Interviewer: A tryptophan stands out on the helical face of our target, a four-helix bundle protein from Roseivirga, possibly one domain of it.

The target sequence is: MQNFKELRVWQRTRVLVKQVYLLTTECPNSEKYNLSSQMEYSAVSGMSSIAVGSGRGSDIDFSRFLNMSLGSAHRTESQQIVLCDLGNSSEDTLGQFTSELSEIVRMIVPLIKKLRNN

The starting minibinder, 67 residues long, is: MSEMVKMYKEQLEEIKEVRKESRERFLKGVEKGELSKEDIEFYEDYMKFLDEVIEIIKILLEKELNQ

This is the structural model for those sequences.
Amino acid sequence: MQNFKELRVWQRTRVLVKQVYLLTTECPNSEKYNLSSQMEYSAVSGMSSIAVGSGRGSDIDFSRFLNMSLGSAHRTESQQIVLCDLGNSSEDTLGQFTSELSEIVRMIVPLIKKLRNN
Amino acid sequence: MSEMVKMYKEQLEEIKEVRKESRERFLKGVEKGELSKEDIEFYEDYMKFLDEVIEIIKILLEKELNQ
């Protein structure tokens, strides 16, 4: 059961990073390049936190890395909103990204609570 | 530019170290006969995930070096 949840989280994180990469490929302007680079790093940092945490033998340690990944995902979302406001991202693309983030949050938040209560 | 490159290089080294440590723990478990079938399957899936993470970081690092 726990292995299924980790596999789903891993898969969703990869989808989110891919969406970020595709979005940032459409942004050639130099001002938008800096924000795009920060967004790419934030998304990859979230995935890396999950990767590091998944190898931990401690529930408390794993929950800490999962919390870090949530912070990274929300930071990535904030950056995508700015890209949309600057005209480099459609409202439809923002909606798709927000939907993917919501799926990740729906998987991670209960997992954090379970790890901390056990 | 060098800050992003530095950040990706550090992240890449961290994931590589995590992979190495996980492999060492796994091999010790095999030697002691302490691993279930589920433990082995998790390890295999985890190594695959870590390799994918490493590949993505390498791609983004190369992108930063070329800009």
């Amino acid at each position: 059961m726990q292995n299924f949840k980790e596999l789903r989280v891993w898969q969703r994180t990869r989808v989110l990073v891919k969406q970020v990469y595709l979005l940032t490929t459409e942004c050639p302007n130099s001002e938008k390049y800096n924000l795009s680079s920060q967004m790419e790093y934030s998304a990859v940092s979230g995935m890396s936190s999950i990767a590091v945490g998944s190898g931990r033998g401690s529930d408390i340690d794993f929950s800490r890395f999962l919390n870090m990944s949530l912070g990274s995902a929300h930071r990535t979302e904030s950056q995508q909103i700015v890209l949309c406001d600057l005209g480099n991202s459609s409202e439809d693309t923002l909606g798709q990204f927000t939907s993917e983030l919501s799926e990740i949050v729906r998987m991670i938040v209960p997992l954090i609570k379970k790890l901390r209560n056990n | 530019m060098s800050e992003m490159v530095k950040m990706y290089k550090e992240q890449l080294e961290e994931i590589k170290e995590v992979r190495k440590e996980s492999r060492e723990r796994f091999l010790k478990g095999v030697e002691k006969g302490e691993l279930s079938k589920e433990d082995i399957e998790f390890y295999e899936d985890y190594m695959k995930f870590l390799d994918e993470v490493i590949e993505i970081i390498k791609i983004l690092l190369e992108k930063e070096l070329n800009q």

What are we looking at?

Designer: Two binder helices lie along the target, from that tryptophan, W10, to Y33. All the structures and binding effects here are computed predictions, and none is measured.

Interviewer: The first round mutates the binder with M7→K/K48→E. Is affinity likely to rise or fall?

Designer: Likely to rise, so both mutations stay. Binder K7 rests against target Y41 as methionine did, and neither residue at 48 touches the target steadily. The contacts don't explain the gain.

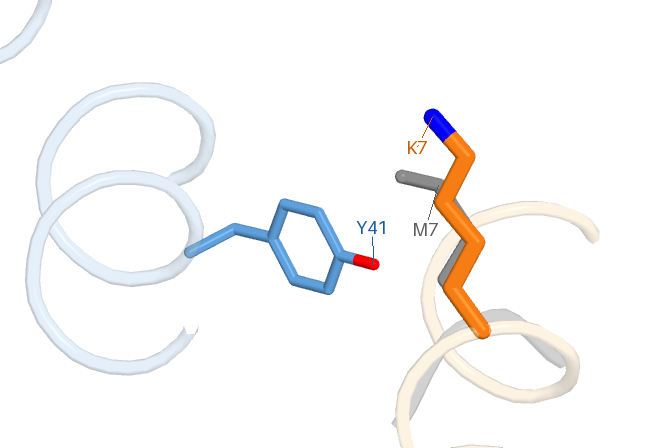
M7→K beside target Y41, with the old side chain gray, the new one orange and target residues blue. Throughout, dashed lines are the polar contacts of just the one model drawn; only those that persist from model to model count as bonds in the text.

Interviewer: What is the impact of D45→L/K63→H?

Designer: Predicted binding drops sharply, with no reliable placement on the target. Binder D45 lay against target L7, and K63 formed a salt bridge with target E40. Histidine, shorter and mostly neutral, probably cannot replace that pairing, though either mutation could be responsible.

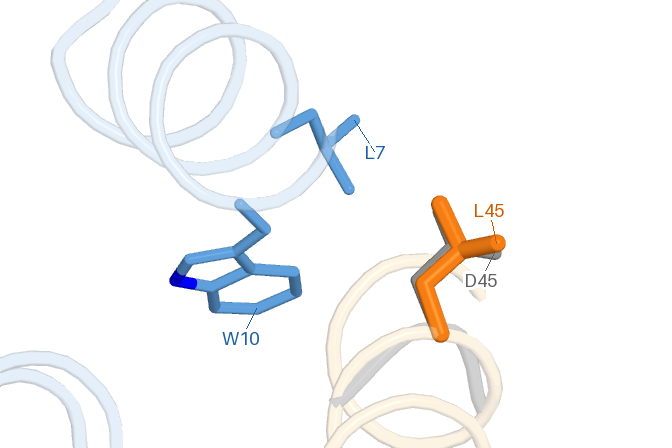
D45→L overlaid on the earlier pose, near target L7 and W10.

Interviewer: Does I15→V/F42→Y/Q67→H strengthen the hold?

Designer: Yes, in the prediction, and all are kept. Binder Y42 retains the contact with target W10, while its hydroxyl adds a hydrogen bond to E6. Binder H67 settles against target Y33, and the smaller V15 only grazes S48. These plausibly outweigh a lost hydrogen bond from binder Q11 to target S45.

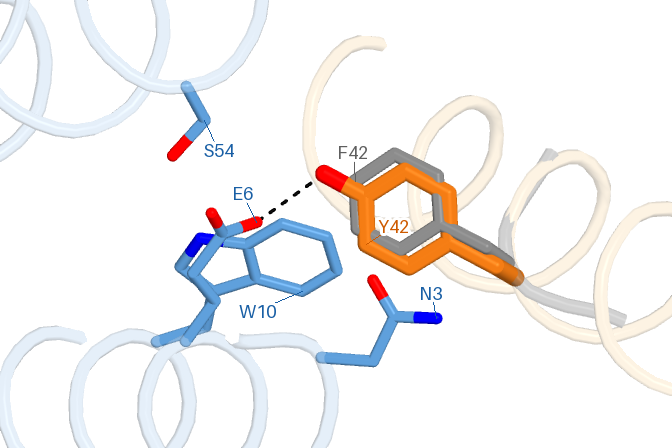
F42→Y with target N3, E6, W10 and S54.

Interviewer: How would binding shift with Q11→I/R25→T/I56→Y/E64→T?

Designer: It would likely weaken greatly, and no dependable complex emerges. Binder Q11 touched target Y41 and S48, and I56 met hydrophobic V17 and M47. Binder R25 and E64 hydrogen-bonded to the target's G55 backbone and S37, respectively. Threonines may fall short and tyrosine may crowd, but the effects can't be separated.

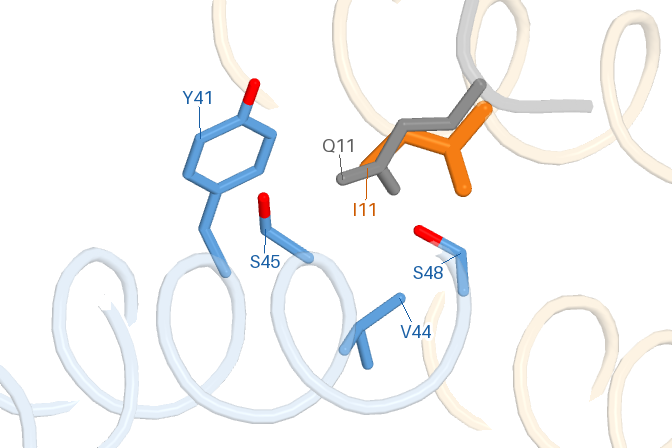
Q11→I with target Y41, V44, S45 and S48.

Interviewer: Is E14→R/D39→E/E64→N likely to gain or lose affinity?

Designer: Likely to lose a lot, with the binding position left uncertain. Binder E14 lay against target V52, while D39 had no lasting contact. Arginine might be repelled by nearby target R56, or the shorter N64 might miss target S37.

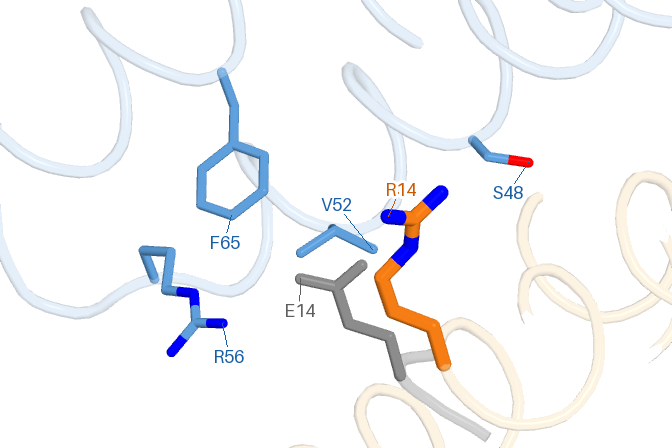
E14→R with target S48, V52, R56 and F65.

Interviewer: What does Q11→L/L60→I do to binding strength?

Designer: It decreases greatly in the model. Binder L11 keeps target Y41 but loses S48, and I60 trades target V44 for Y21. Binder E64 also loses its hydrogen bond to S37. Changed branching may fit this surface poorly.

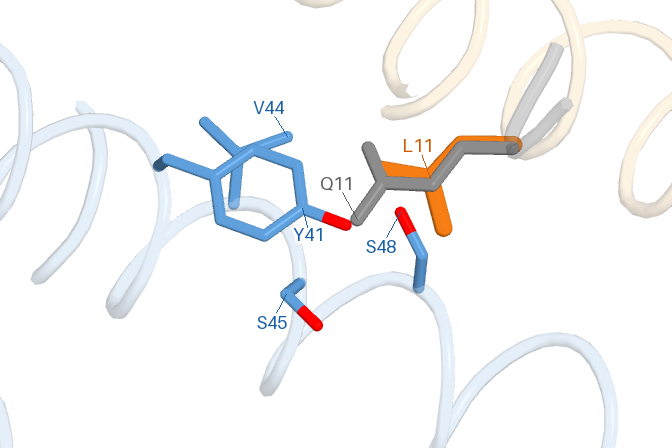
Q11→L with target Y41, V44, S45 and S48.

Interviewer: Does Y46→W/E48→A tighten the grip?

Designer: No, predicted binding is far weaker, without a convincing pose. Binder E48 only brushed target R14, but Y46 nestled against W10, S54 and G55, hydrogen-bonding to the backbone of A51 and G55. Tryptophan is bulkier and lacks the hydroxyl, making it the likelier cause.

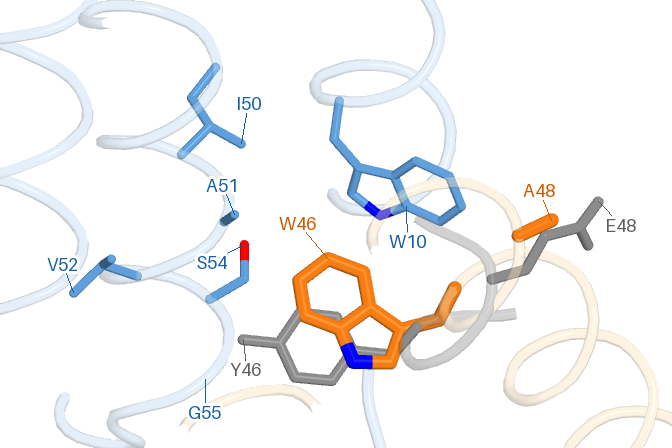
Y46→W, from Y46→W/E48→A, with target W10, A51, S54 and G55.

Interviewer: And if the binder takes on Q11→M/E52→Q?

Designer: Binding would probably strengthen, and both carry forward. Binder M11 adds target V44 and S45 to glutamine's contacts with Y41 and S48, suggesting that a flexible, unbranched hydrophobic chain suits this stretch. Binder Q52 holds target R14 by a hydrogen bond in place of the salt bridge.

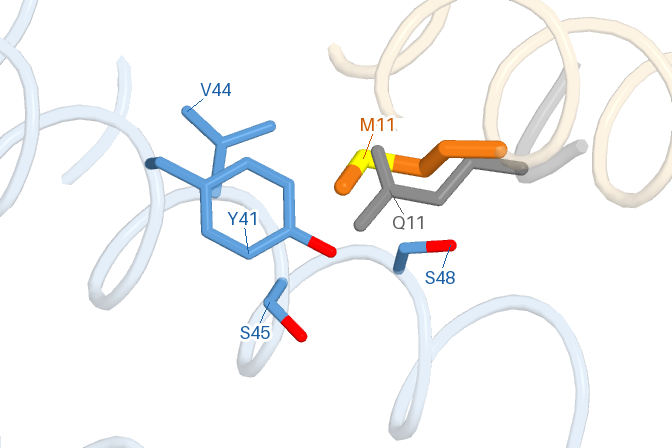
Q11→M with target Y41, V44, S45 and S48.

Interviewer: How do you assess M4→L/V18→T/D45→A/Q52→D?

Designer: It is likely to gain affinity, and becomes the best design so far. Binder D52 restores a salt bridge with target R14, which may help. Binder L4 keeps target Y41, A45 keeps W10 but releases L7, and T18 only skims A51 and V52, where valine lay against V52 and G55. No mutation earns sole credit.

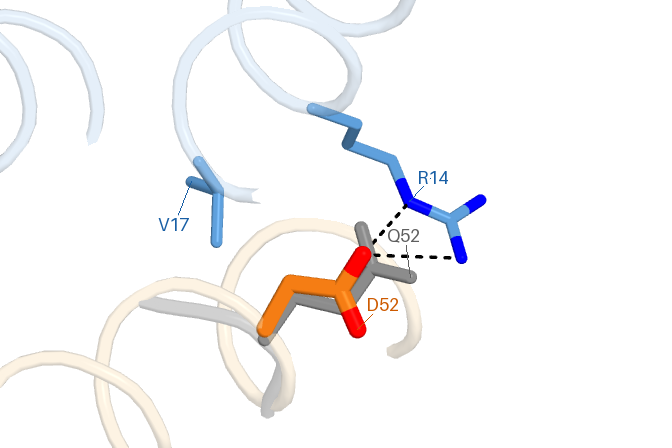
Q52→D with target R14 and V17.

Interviewer: What is the effect of Y46→A/E64→V?

Designer: Computed binding strength falls steeply. Binder A46 still touches target W10 but gives up S54, G55 and the backbone hydrogen bonds. Binder V64 cannot make glutamate's hydrogen bonds to target Y33 and S37. Polar anchors disappear at both ends of the site.

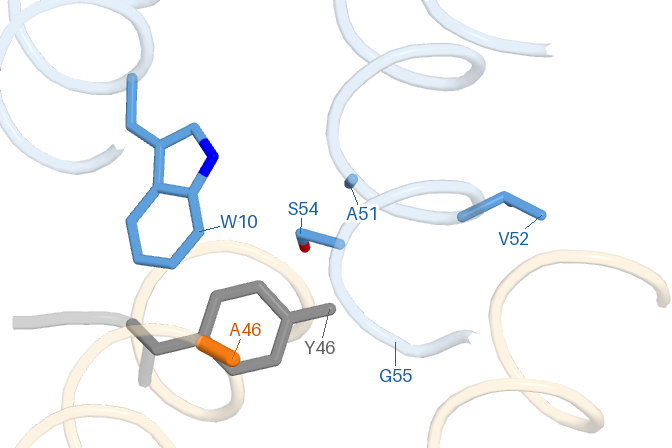
Y46→A with target W10, A51, V52, S54 and G55.

Interviewer: Does Y8→F/H67→W strengthen binding?

Designer: No, predicted binding stays roughly level, so neither is adopted. Binder F8 still leans on target Y41 but loses the hydrogen bond to its backbone, while W67 reaches target S30 as well as Y33. That bond may matter little, or the added contact may compensate.

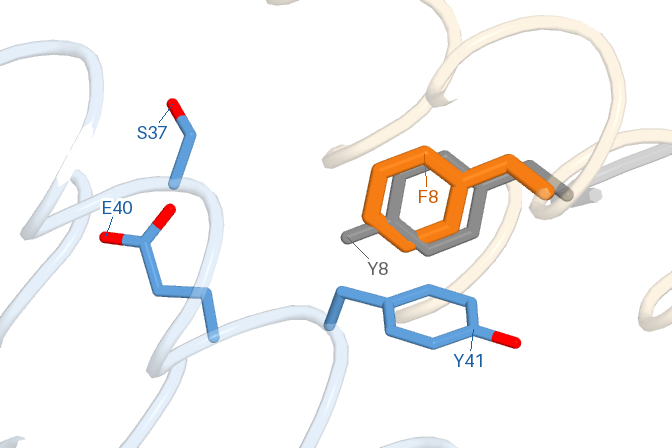
Y8→F with target S37, E40 and Y41.

Interviewer: Where would V15→I/Y42→S/L60→M take binding?

Designer: It would likely weaken. Binder S42 touches target M1 but abandons tyrosine's contacts with L7 and W10 and its hydrogen bond to E6. Binder M60 exchanges target V44 for Y21, while I15 stays on S48. Losing the ring is a plausible cause.

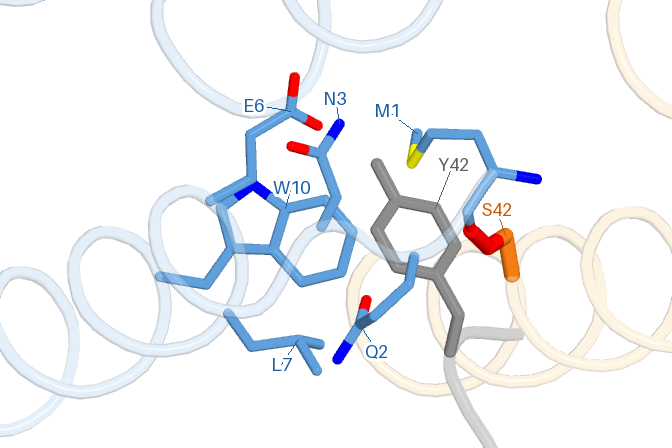
Y42→S with target M1, E6, L7 and W10.

Interviewer: Would M11→A/D39→W gain or lose affinity?

Designer: It would probably lose. Binder A11 scarcely reaches target S48, leaving methionine's patch on Y41, V44 and S45. Binder W39 offers only a glancing touch on target N3. This fits a need for length at 11.

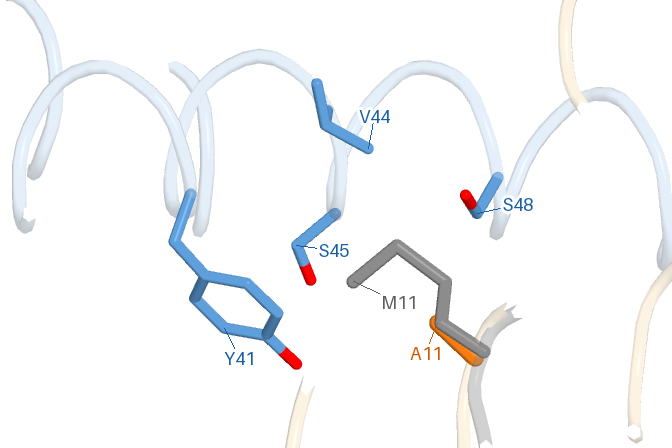
M11→A with target Y41, V44, S45 and S48.

Interviewer: What is the impact of E38→H/E48→L/F49→L/K63→E?

Designer: Expected binding decreases drastically, and the binder finds no clear position. Binder E38 had no regular partner, but F49 sat among target W10, T13, R14, I50 and A51, a pocket leucine may underfill. Binder E48 can no longer pair with target R14, and E63 would face the like charge of target E40.

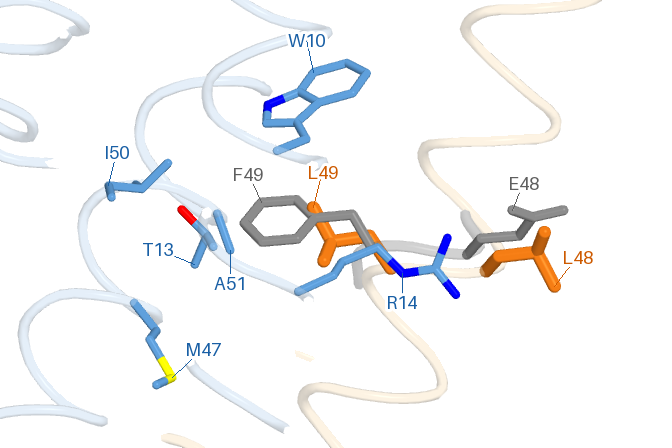
F49→L/E48→L overlaid on the earlier pose, near target W10, T13, R14, I50 and A51.

Interviewer: Does Y42→F/F49→H improve the hold?

Designer: No, it is predicted to be far weaker, with no trustworthy arrangement. Binder F42 cannot hydrogen-bond to target E6, but the starting design docked with that phenylalanine. Suspicion therefore falls more on H49, a smaller, polar ring in the largely hydrophobic pocket beside target W10.

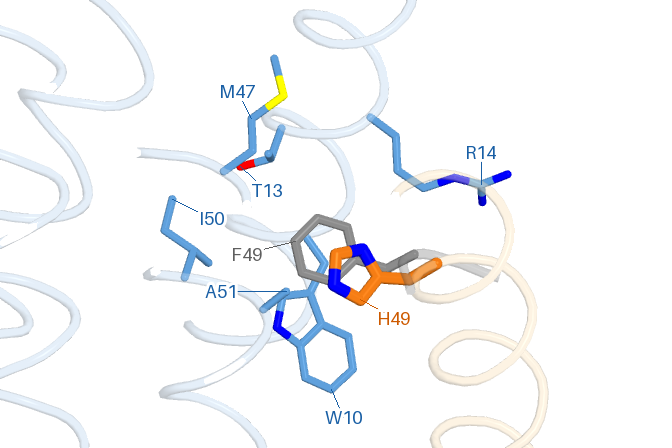
F49→H overlaid on the earlier pose, near target W10, R14, M47, I50 and A51.

Interviewer: How would binding shift with L4→Y/T18→V?

Designer: It would likely weaken. Binder Y4 adds target S37 and Q38 to Y41, and V18 sits more firmly on V52, so extra contact is no guarantee. Binder E64 now lies near the like charge of target E40, which might contribute.

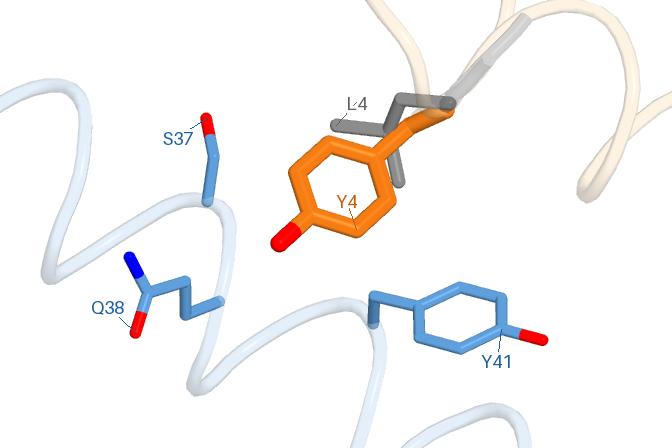
L4→Y with target S37, Q38 and Y41.

Interviewer: Which design comes out best overall?

Designer: The one from round nine, predicted to bind far better than the start, with a confidently modelled interface.

Its sequence is: MSELVKKYKEMLEEVKETRKESRERFLKGVEKGELSKEDIEYYEAYMEFLDDVIEIIKILLEKELNH

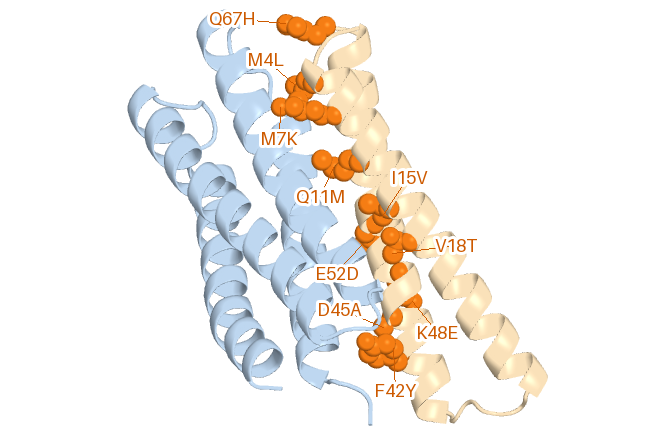
The final complex, with the target pale blue, the binder pale orange and side chains that differ from the start as orange spheres.

Interviewer: So what does this target want from a binder?

Designer: The predictions favor aromatics around target W10: binder F49 in the pocket, Y46 bonding to the backbone of A51 and G55, and Y42 reaching E6. They favor a long, flexible M11 along target Y41 to S48, with hydrophobic I56, I57 and L60 around target V44. Charges should be complementary, with binder E48 and D52 facing target R14 and K63 facing target E40, while binder E64 hydrogen-bonds to Y33 and S37.

They argue against replacing the rings at binder 46 and 49, removing the ring at 42, putting short or branched residues at 11, or giving up the polar reach at 63 and 64. Since mutations always come in groups here, each preference remains an inference.